# Designing a minibinder for an Ssb-like OB fold

The target is the single-stranded DNA binding protein Ssb-like OB fold domain-containing protein from Harpellales.

Target sequence: MYLNKPSNRLVLISEFKPSMRGFDCEFIVLNCAIPTKLRDGGQVCKFKVSDKSGSIVLTLWGDSGEFIKPGDILRLEGAEAKLFKNTIFVTTSRYGKIKRIGENNMIFNELPFFSEVLWLTEEEHQMRQNENQPL

Starting minibinder: MSSQELIDILERLVAGKSLYEAIEGLEEFLARVEDDDDEDEARPIEDLLDNLRLLAAEEANGGDYGDDSADWTPESRALLERVLAIFRRRQ

Computed backbone of the complex, before any changes:
Amino acid sequence: MYLNKPSNRLVLISEFKPSMRGFDCEFIVLNCAIPTKLRDGGQVCKFKVSDKSGSIVLTLWGDSGEFIKPGDILRLEGAEAKLFKNTIFVTTSRYGKIKRIGENNMIFNELPFFSEVLWLTEEEHQMRQNENQPL
Amino acid sequence: MSSQELIDILERLVAGKSLYEAIEGLEEFLARVEDDDDEDEARPIEDLLDNLRLLAAEEANGGDYGDDSADWTPESRALLERVLAIFRRRQ
């Protein structure tokens, strides 16, 4: 088996890995956290989103999440998968785009929830390889 | 942009600054990075900024009412040191 390199392929949530960037994906919004306003006027919005392969946390910055509601189907162009506290989340890059492309008509599975899986950072992985000290 | 230049920039942007001042400086620095090679080399700073924002958001949601102490914590310091370590290894 070998990997094709599709130029327009949508990446499923189960395929997200830390440090992936520049990919396209689609998912439905399951729930929205209340936006958090920071003291400097910045804003962080978190959502639980899902496709047929599972669910993940979506984090959006600034105003981009302001009108997103549960049931919205979103397309991210130029998405990134990153770590926070060793758990994965997806976001748009600084130059990526987020589009609301529909509502309420997408097949999804809430499980697995990939943002509860723990990942080692690249730094932590290298530190373990350099330590030849089993418990 | 060289790894030493990135170290110098990062240290300057955070030295003597509160967490929110550092976030602002990092945002201003990243907004001026336009060359594709510089964007790739500065990626750890962009990741740091995102993580600092998320830490700040957790503190705001934690019910820390009336507290202007959104300043560096051991956790946010550790994130900074990890990014510095990444750049030092590239040299």

All structures and changes in binding described here are computed, not measured.

## Around the target's Phe84 and Arg39

What does Asn51Phe + Glu58Asp do to the binder? Both original helix 3 residues lie against target Phe84, and Glu58 forms a salt bridge with Lys85.

Prediction: This variant is expected to be a much weaker binder than the start. Both replacements keep those contacts, leaving the drop unexplained locally, although hydrogen bonds to target Arg94 and Tyr95 disappear elsewhere.

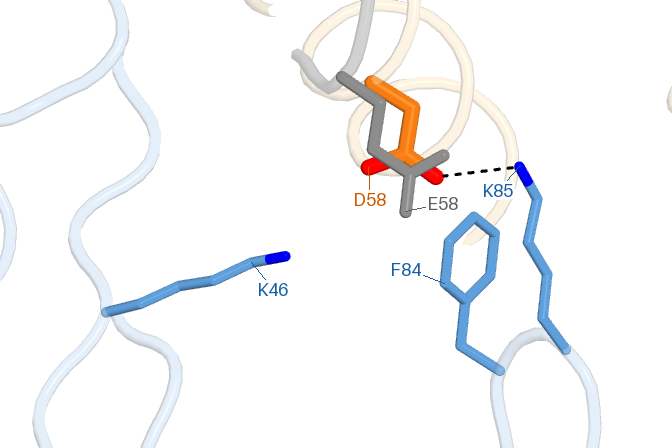
Glu58Asp near target Phe84 and Lys85, with the old side chain gray, the new one orange and target residues blue. In every panel, a dashed line is a polar contact in that particular model; only those that persist from model to model count as bonds in the text.

How does Tyr20Glu + Asn51His fare? Tyr20, in helix 2, rests on target Leu38, Arg39 and Asp40, while Asn51 meets Phe84.

Prediction: A weaker binder is expected. His51 still meets Phe84, but Glu20 reaches only Arg39, so losing the broad ring may matter.

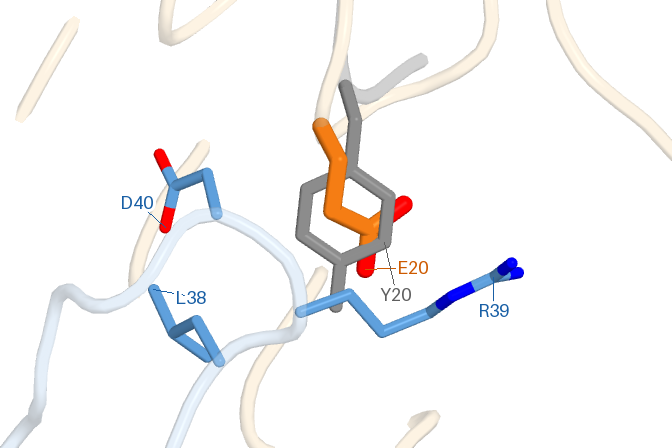
Tyr20Glu beside target Leu38, Arg39 and Asp40.

What about Leu54Val + Asp67His? Leu54 nestles among target Trp61, Phe84 and Phe89, and loop residue Asp67 makes a backbone hydrogen bond with Arg39.

Prediction: The variant is expected to be a far weaker binder, with no reliable placement on the target. Valine may be too short for this aromatic patch, though His67 could contribute.

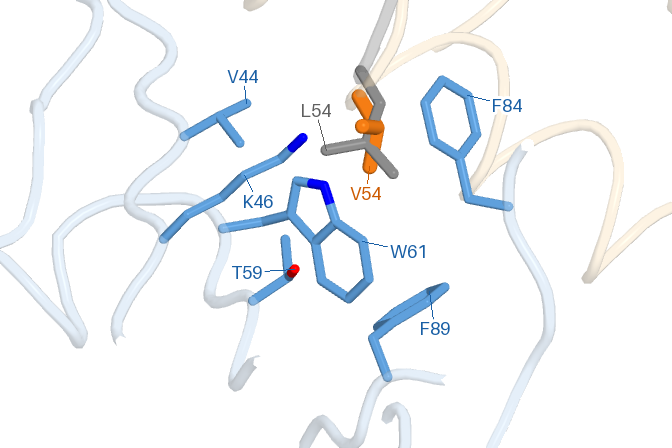
Leu54Val among target Trp61, Phe84 and Phe89.

## From the target's Arg94 to its Thr36

What follows from Val14Lys + Ala31Asp? Val14, in helix 1, has no lasting target contact, and Ala31, in helix 2, only grazes target Arg94.

Prediction: This is expected to be a stronger binder and becomes the best design so far, so both replacements carry forward. Lys14 stays clear and Asp31 still only grazes Arg94, while binder Ala56 now meets target Leu38. Charge attraction to Arg94 might help, but the contacts give no clear explanation.

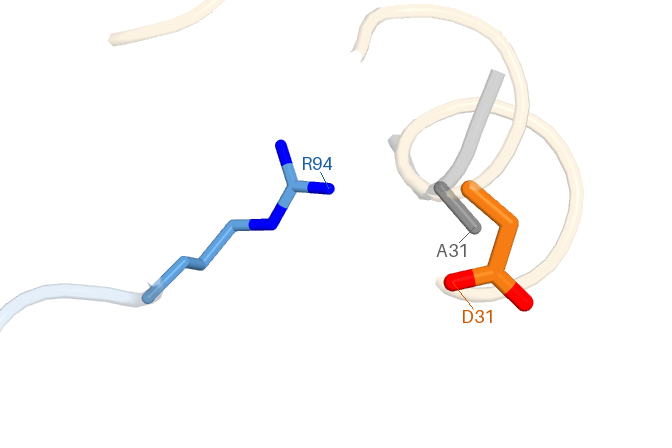
Ala31Asp near target Arg94.

What happens with Glu39Gln + Asn61Tyr in helix 3? Glu39 now forms a salt bridge with target Arg21, and Asn61 hydrogen-bonds to Thr36.

Prediction: Expect a weaker binder than the best design so far. Gln39 loses contact, while Tyr61 keeps Thr36 and adds a hydrogen bond to the target's Ile34 backbone. The ring may fit poorly nonetheless, but neither replacement is isolated.

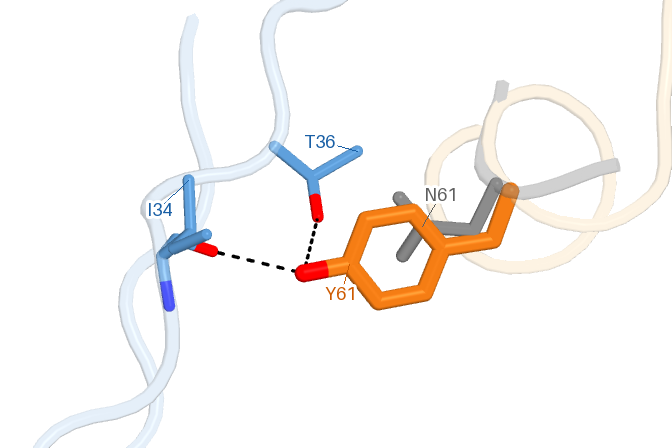
Asn61Tyr beside target Ile34 and Thr36.

How does Tyr20Leu + Ala56Ile compare? Tyr20 covers target Leu38 through Asp40 and hydrogen-bonds to the Arg39 backbone, while Ala56 touches Leu38.

Prediction: A much weaker binder is expected. Ile56 retains Leu38, but Leu20 touches only Arg39, without the hydrogen bond. Hydrophobicity alone probably cannot replace tyrosine.

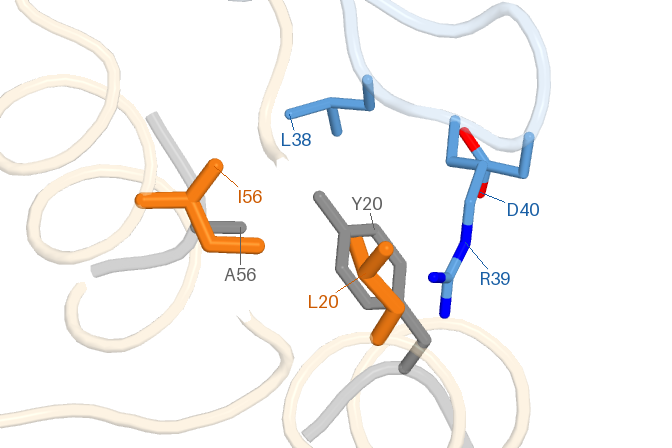
Tyr20Leu + Ala56Ile against target Leu38, Arg39 and Asp40.

What does Leu54Tyr + Asp71Lys do? Leu54 occupies the target's aromatic patch, and loop residue Asp71 pairs with target Lys85.

Prediction: This variant is expected to be a far weaker binder, and no dependable complex emerges. Tyrosine may crowd the patch, and Lys71 may repel Lys85.

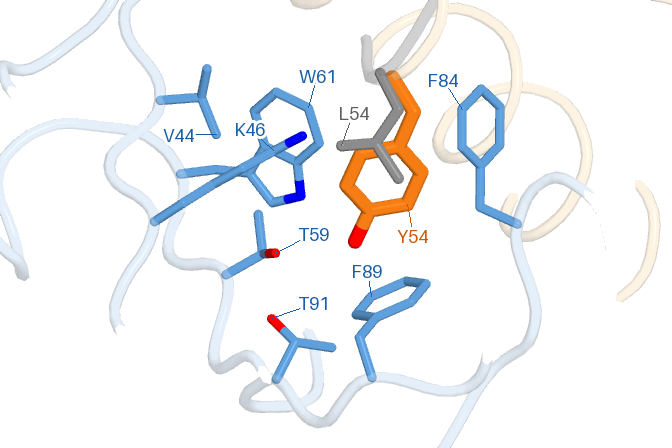
Leu54Tyr among target Trp61, Phe84 and Phe89.

And Tyr20Lys + Asn61His? Tyr20 spans target Leu38 through Asp40, and Asn61 bonds to Thr36.

Prediction: It is expected to be a much weaker binder. Lys20 touches only Asp40 and His61 has no persistent partner, so both sites plausibly suffer.

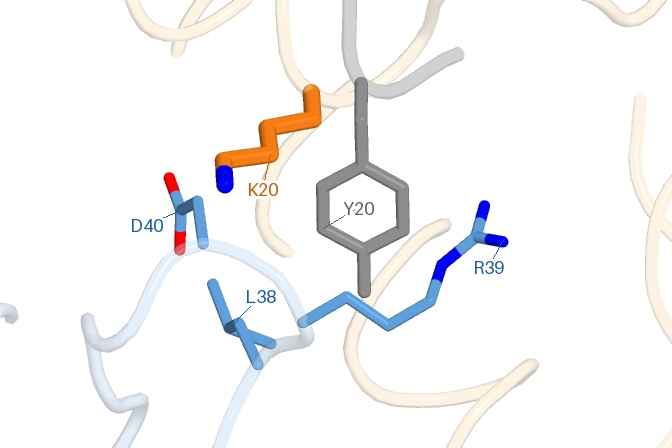
Tyr20Lys beside target Leu38, Arg39 and Asp40.

## The charged edges

What comes of Glu39Arg + Glu46Asp? These helix 3 glutamates form salt bridges with target Arg21 and Arg94, respectively, and Glu46 lies near the like-charged Glu80.

Prediction: Binding is expected to be about the same, so neither replacement is kept. Arg39 of the binder rests on target Tyr95, while Asp46 pairs with Lys82. Alternative partners may offset the lost bridges.

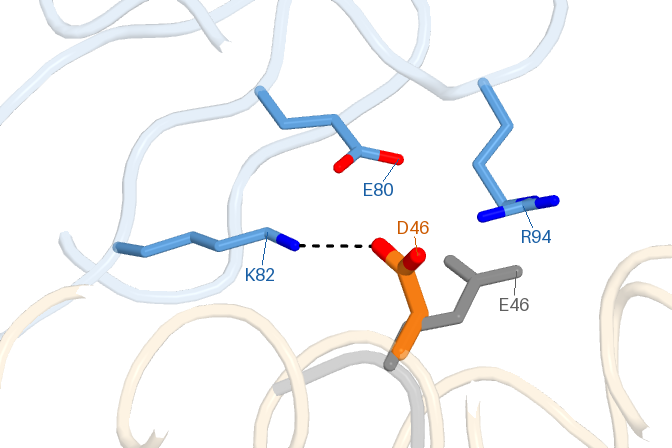
Glu46Asp among target Glu80, Lys82 and Arg94.

Does Glu34Ala + Glu75Ser matter? Loop residue Glu34 brushes target Tyr95, and Glu75, in helix 4, brushes Thr121.

Prediction: An equally strong binder, roughly, is expected. Ala34 remains peripheral, and Ser75 gains hydrogen bonds with target Glu124, which may add little where water competes.

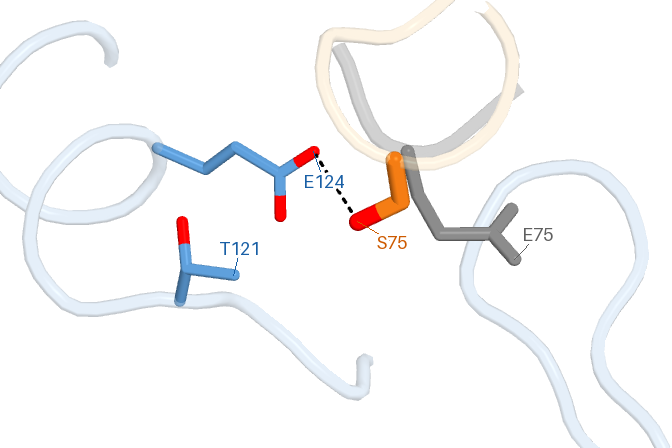
Glu75Ser near target Thr121 and Glu124.

What is the effect of Tyr20Arg + Asp47Lys? Tyr20 lies along target Leu38 through Asp40, and Asp47, in helix 3, pairs with Lys82.

Prediction: A far weaker binder is expected, with no trustworthy binding position. Both replacements probably bring positive charge near positive target residues, and the tyrosine ring is gone.

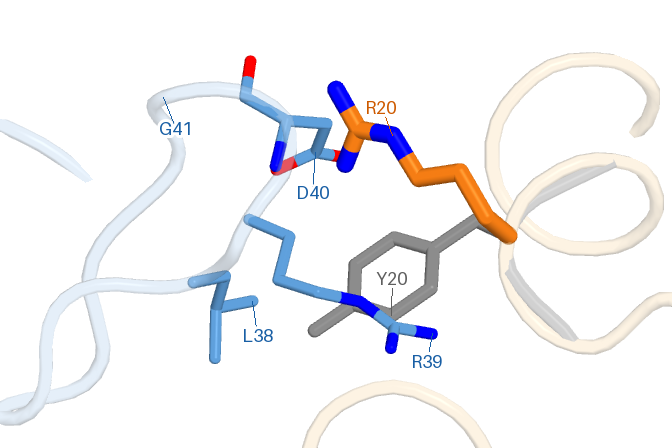
Tyr20Arg near target Leu38, Arg39 and Asp40, with the variant overlaid on the earlier design's pose.

How does Arg43Asn + Asn51Phe fare? Arg43, in helix 3, presses against the like-charged target Arg21, and Asn51 touches Phe84.

Prediction: The variant is expected to be a stronger binder and becomes the best design so far, with both replacements retained. Asn43 meets Arg21 without the repulsion, Phe51 lies against Phe84, and binder Glu46 gains a hydrogen bond to the target's Arg94 backbone. Charge relief and aromatic packing may both help, but Phe51 also appeared in the unfavorable pairing with Asp58, so its own contribution is uncertain.

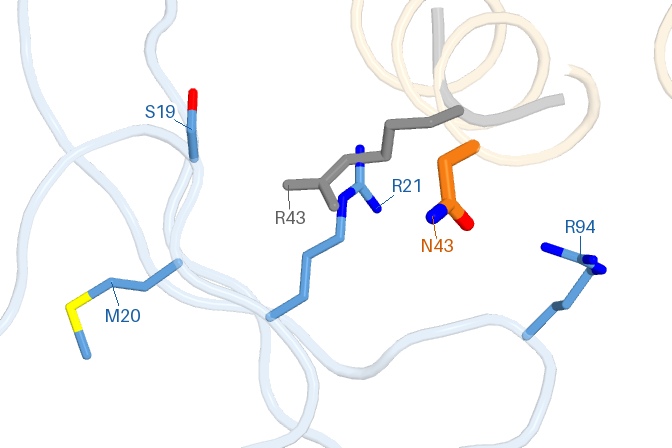
Arg43Asn near target Arg21 and Arg94.

## The target's Lys85 loop and aromatic patch

What does Tyr65Arg + Thr73His change? Of these loop residues, Tyr65 has no regular partner and Thr73 leans on target Lys85.

Prediction: Neither a stronger nor a weaker binder is expected. Arg65 stays unengaged and His73 keeps Lys85. Binder Asp71 loses its bridge to Lys85, suggesting that this pairing is dispensable.

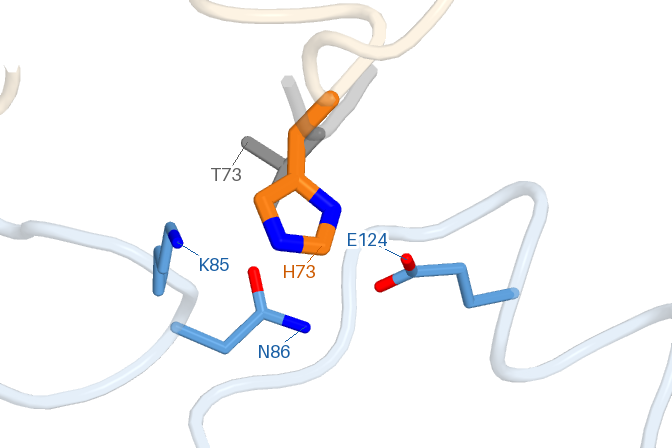
Thr73His near target Lys85, Asn86 and Glu124.

What about Leu6Val + Leu55Ala? Leu6, in helix 1, makes no sustained target contact, while Leu55 rests on target Phe84.

Prediction: Little change in binding is expected. Val6 remains uninvolved and Ala55 only skims Phe84, perhaps because neighboring binder residues cover that ring sufficiently.

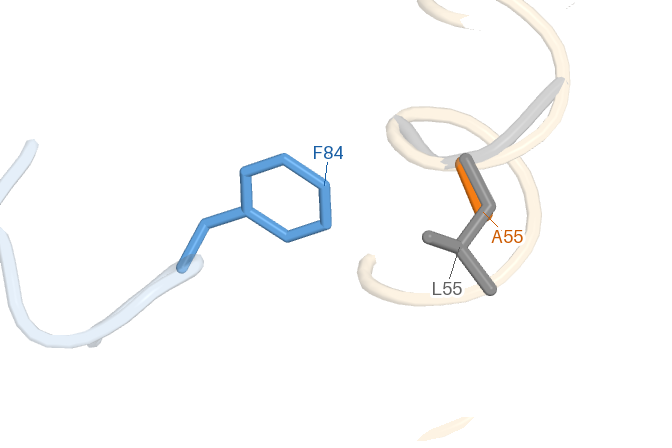
Leu55Ala beside target Phe84.

What happens with Leu54Gln + Leu55Arg? Leu54 contacts target Trp61, Phe84 and Phe89, and Leu55 contacts Phe84.

Prediction: This is expected to be a weaker binder. The packing persists and Gln54 adds a hydrogen bond to target Lys46, but burying polar groups against aromatic rings probably costs more than that bond returns.

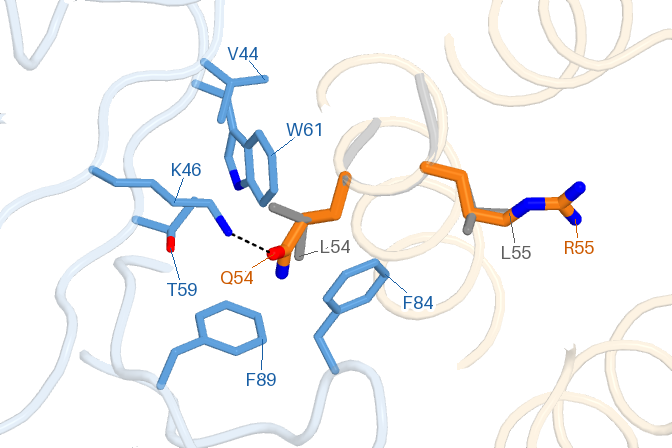
Leu54Gln + Leu55Arg near target Lys46, Trp61, Phe84 and Phe89.

Does Ala42Val + Glu58Asn make a difference? Ala42, in helix 3, hardly reaches target Arg94, while Glu58 touches Phe84 and pairs with Lys85.

Prediction: A binder of similar strength is expected. Val42 makes no lasting contact, and Asn58 keeps Phe84 without the salt bridge, so that charge seems optional.

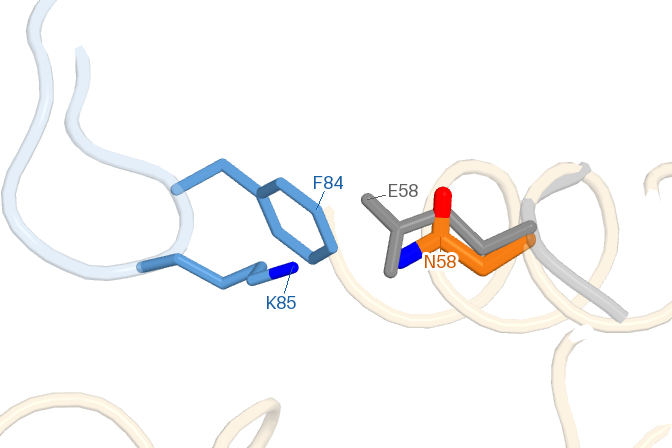
Glu58Asn beside target Phe84 and Lys85.

How does Arg53Met + Asn61Gln compare? Arg53, in helix 3, lies on target Trp61, and binder Asn61 hydrogen-bonds to target Thr36.

Prediction: Binding is expected to stay essentially level. Met53 keeps Trp61 and also reaches target Val44, while Gln61 preserves the hydrogen bond. Both likely fill their predecessors' roles.

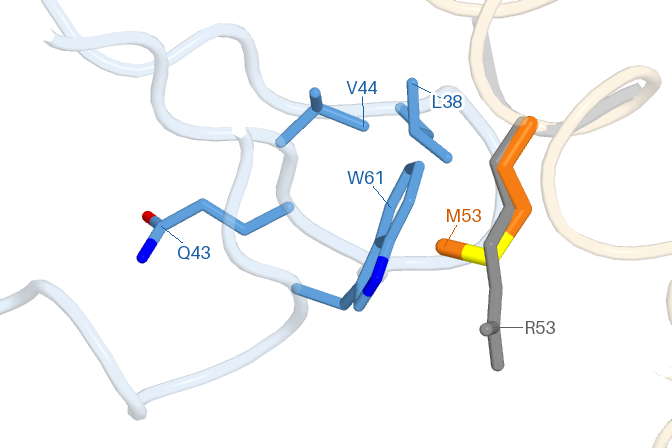
Arg53Met near target Val44 and Trp61.

## What the target asks of a binder

The best design overall carries Val14Lys + Ala31Asp + Arg43Asn + Asn51Phe. It has a confidently modelled interface and is expected to be a much stronger binder than the start.

Final minibinder: MSSQELIDILERLKAGKSLYEAIEGLEEFLDRVEDDDDEDEANPIEDLLDFLRLLAAEEANGGDYGDDSADWTPESRALLERVLAIFRRRQ

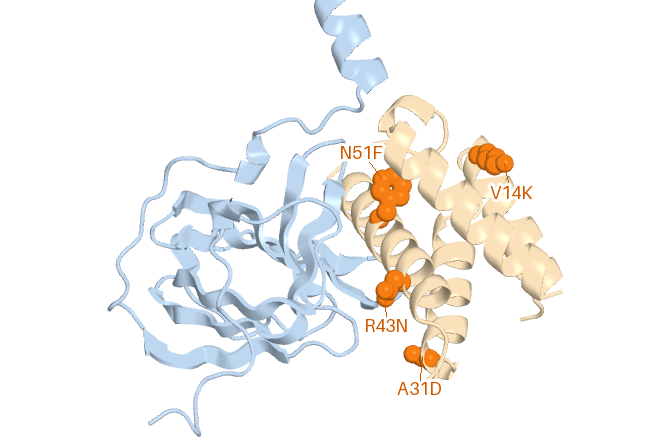
The final complex, with the target pale blue, the binder pale orange and side chains that differ from the start as orange spheres.

Because replacements come in pairs, individual roles remain inferences. The predictions favor leucine at binder position 54, among target Trp61, Phe84 and Phe89, and tyrosine at 20, where a ring and a hydrogen bond engage target Leu38 through Asp40. Every variant replacing either is expected to be a weaker binder.

Around these anchors, the predictions favor acidic binder residues at 46, 47 and 50 facing target Arg94 and Lys82, a neutral residue at 43 beside target Arg21, and an amide at 61 for target Thr36. Phenylalanine at 51 suits the final design, while 53, 55 and 58 tolerate some change. Avoid shrinking, enlarging or adding polarity at 54, removing the ring at 20, and placing positive charge opposite target Arg21 at 43 or Lys82 at 47.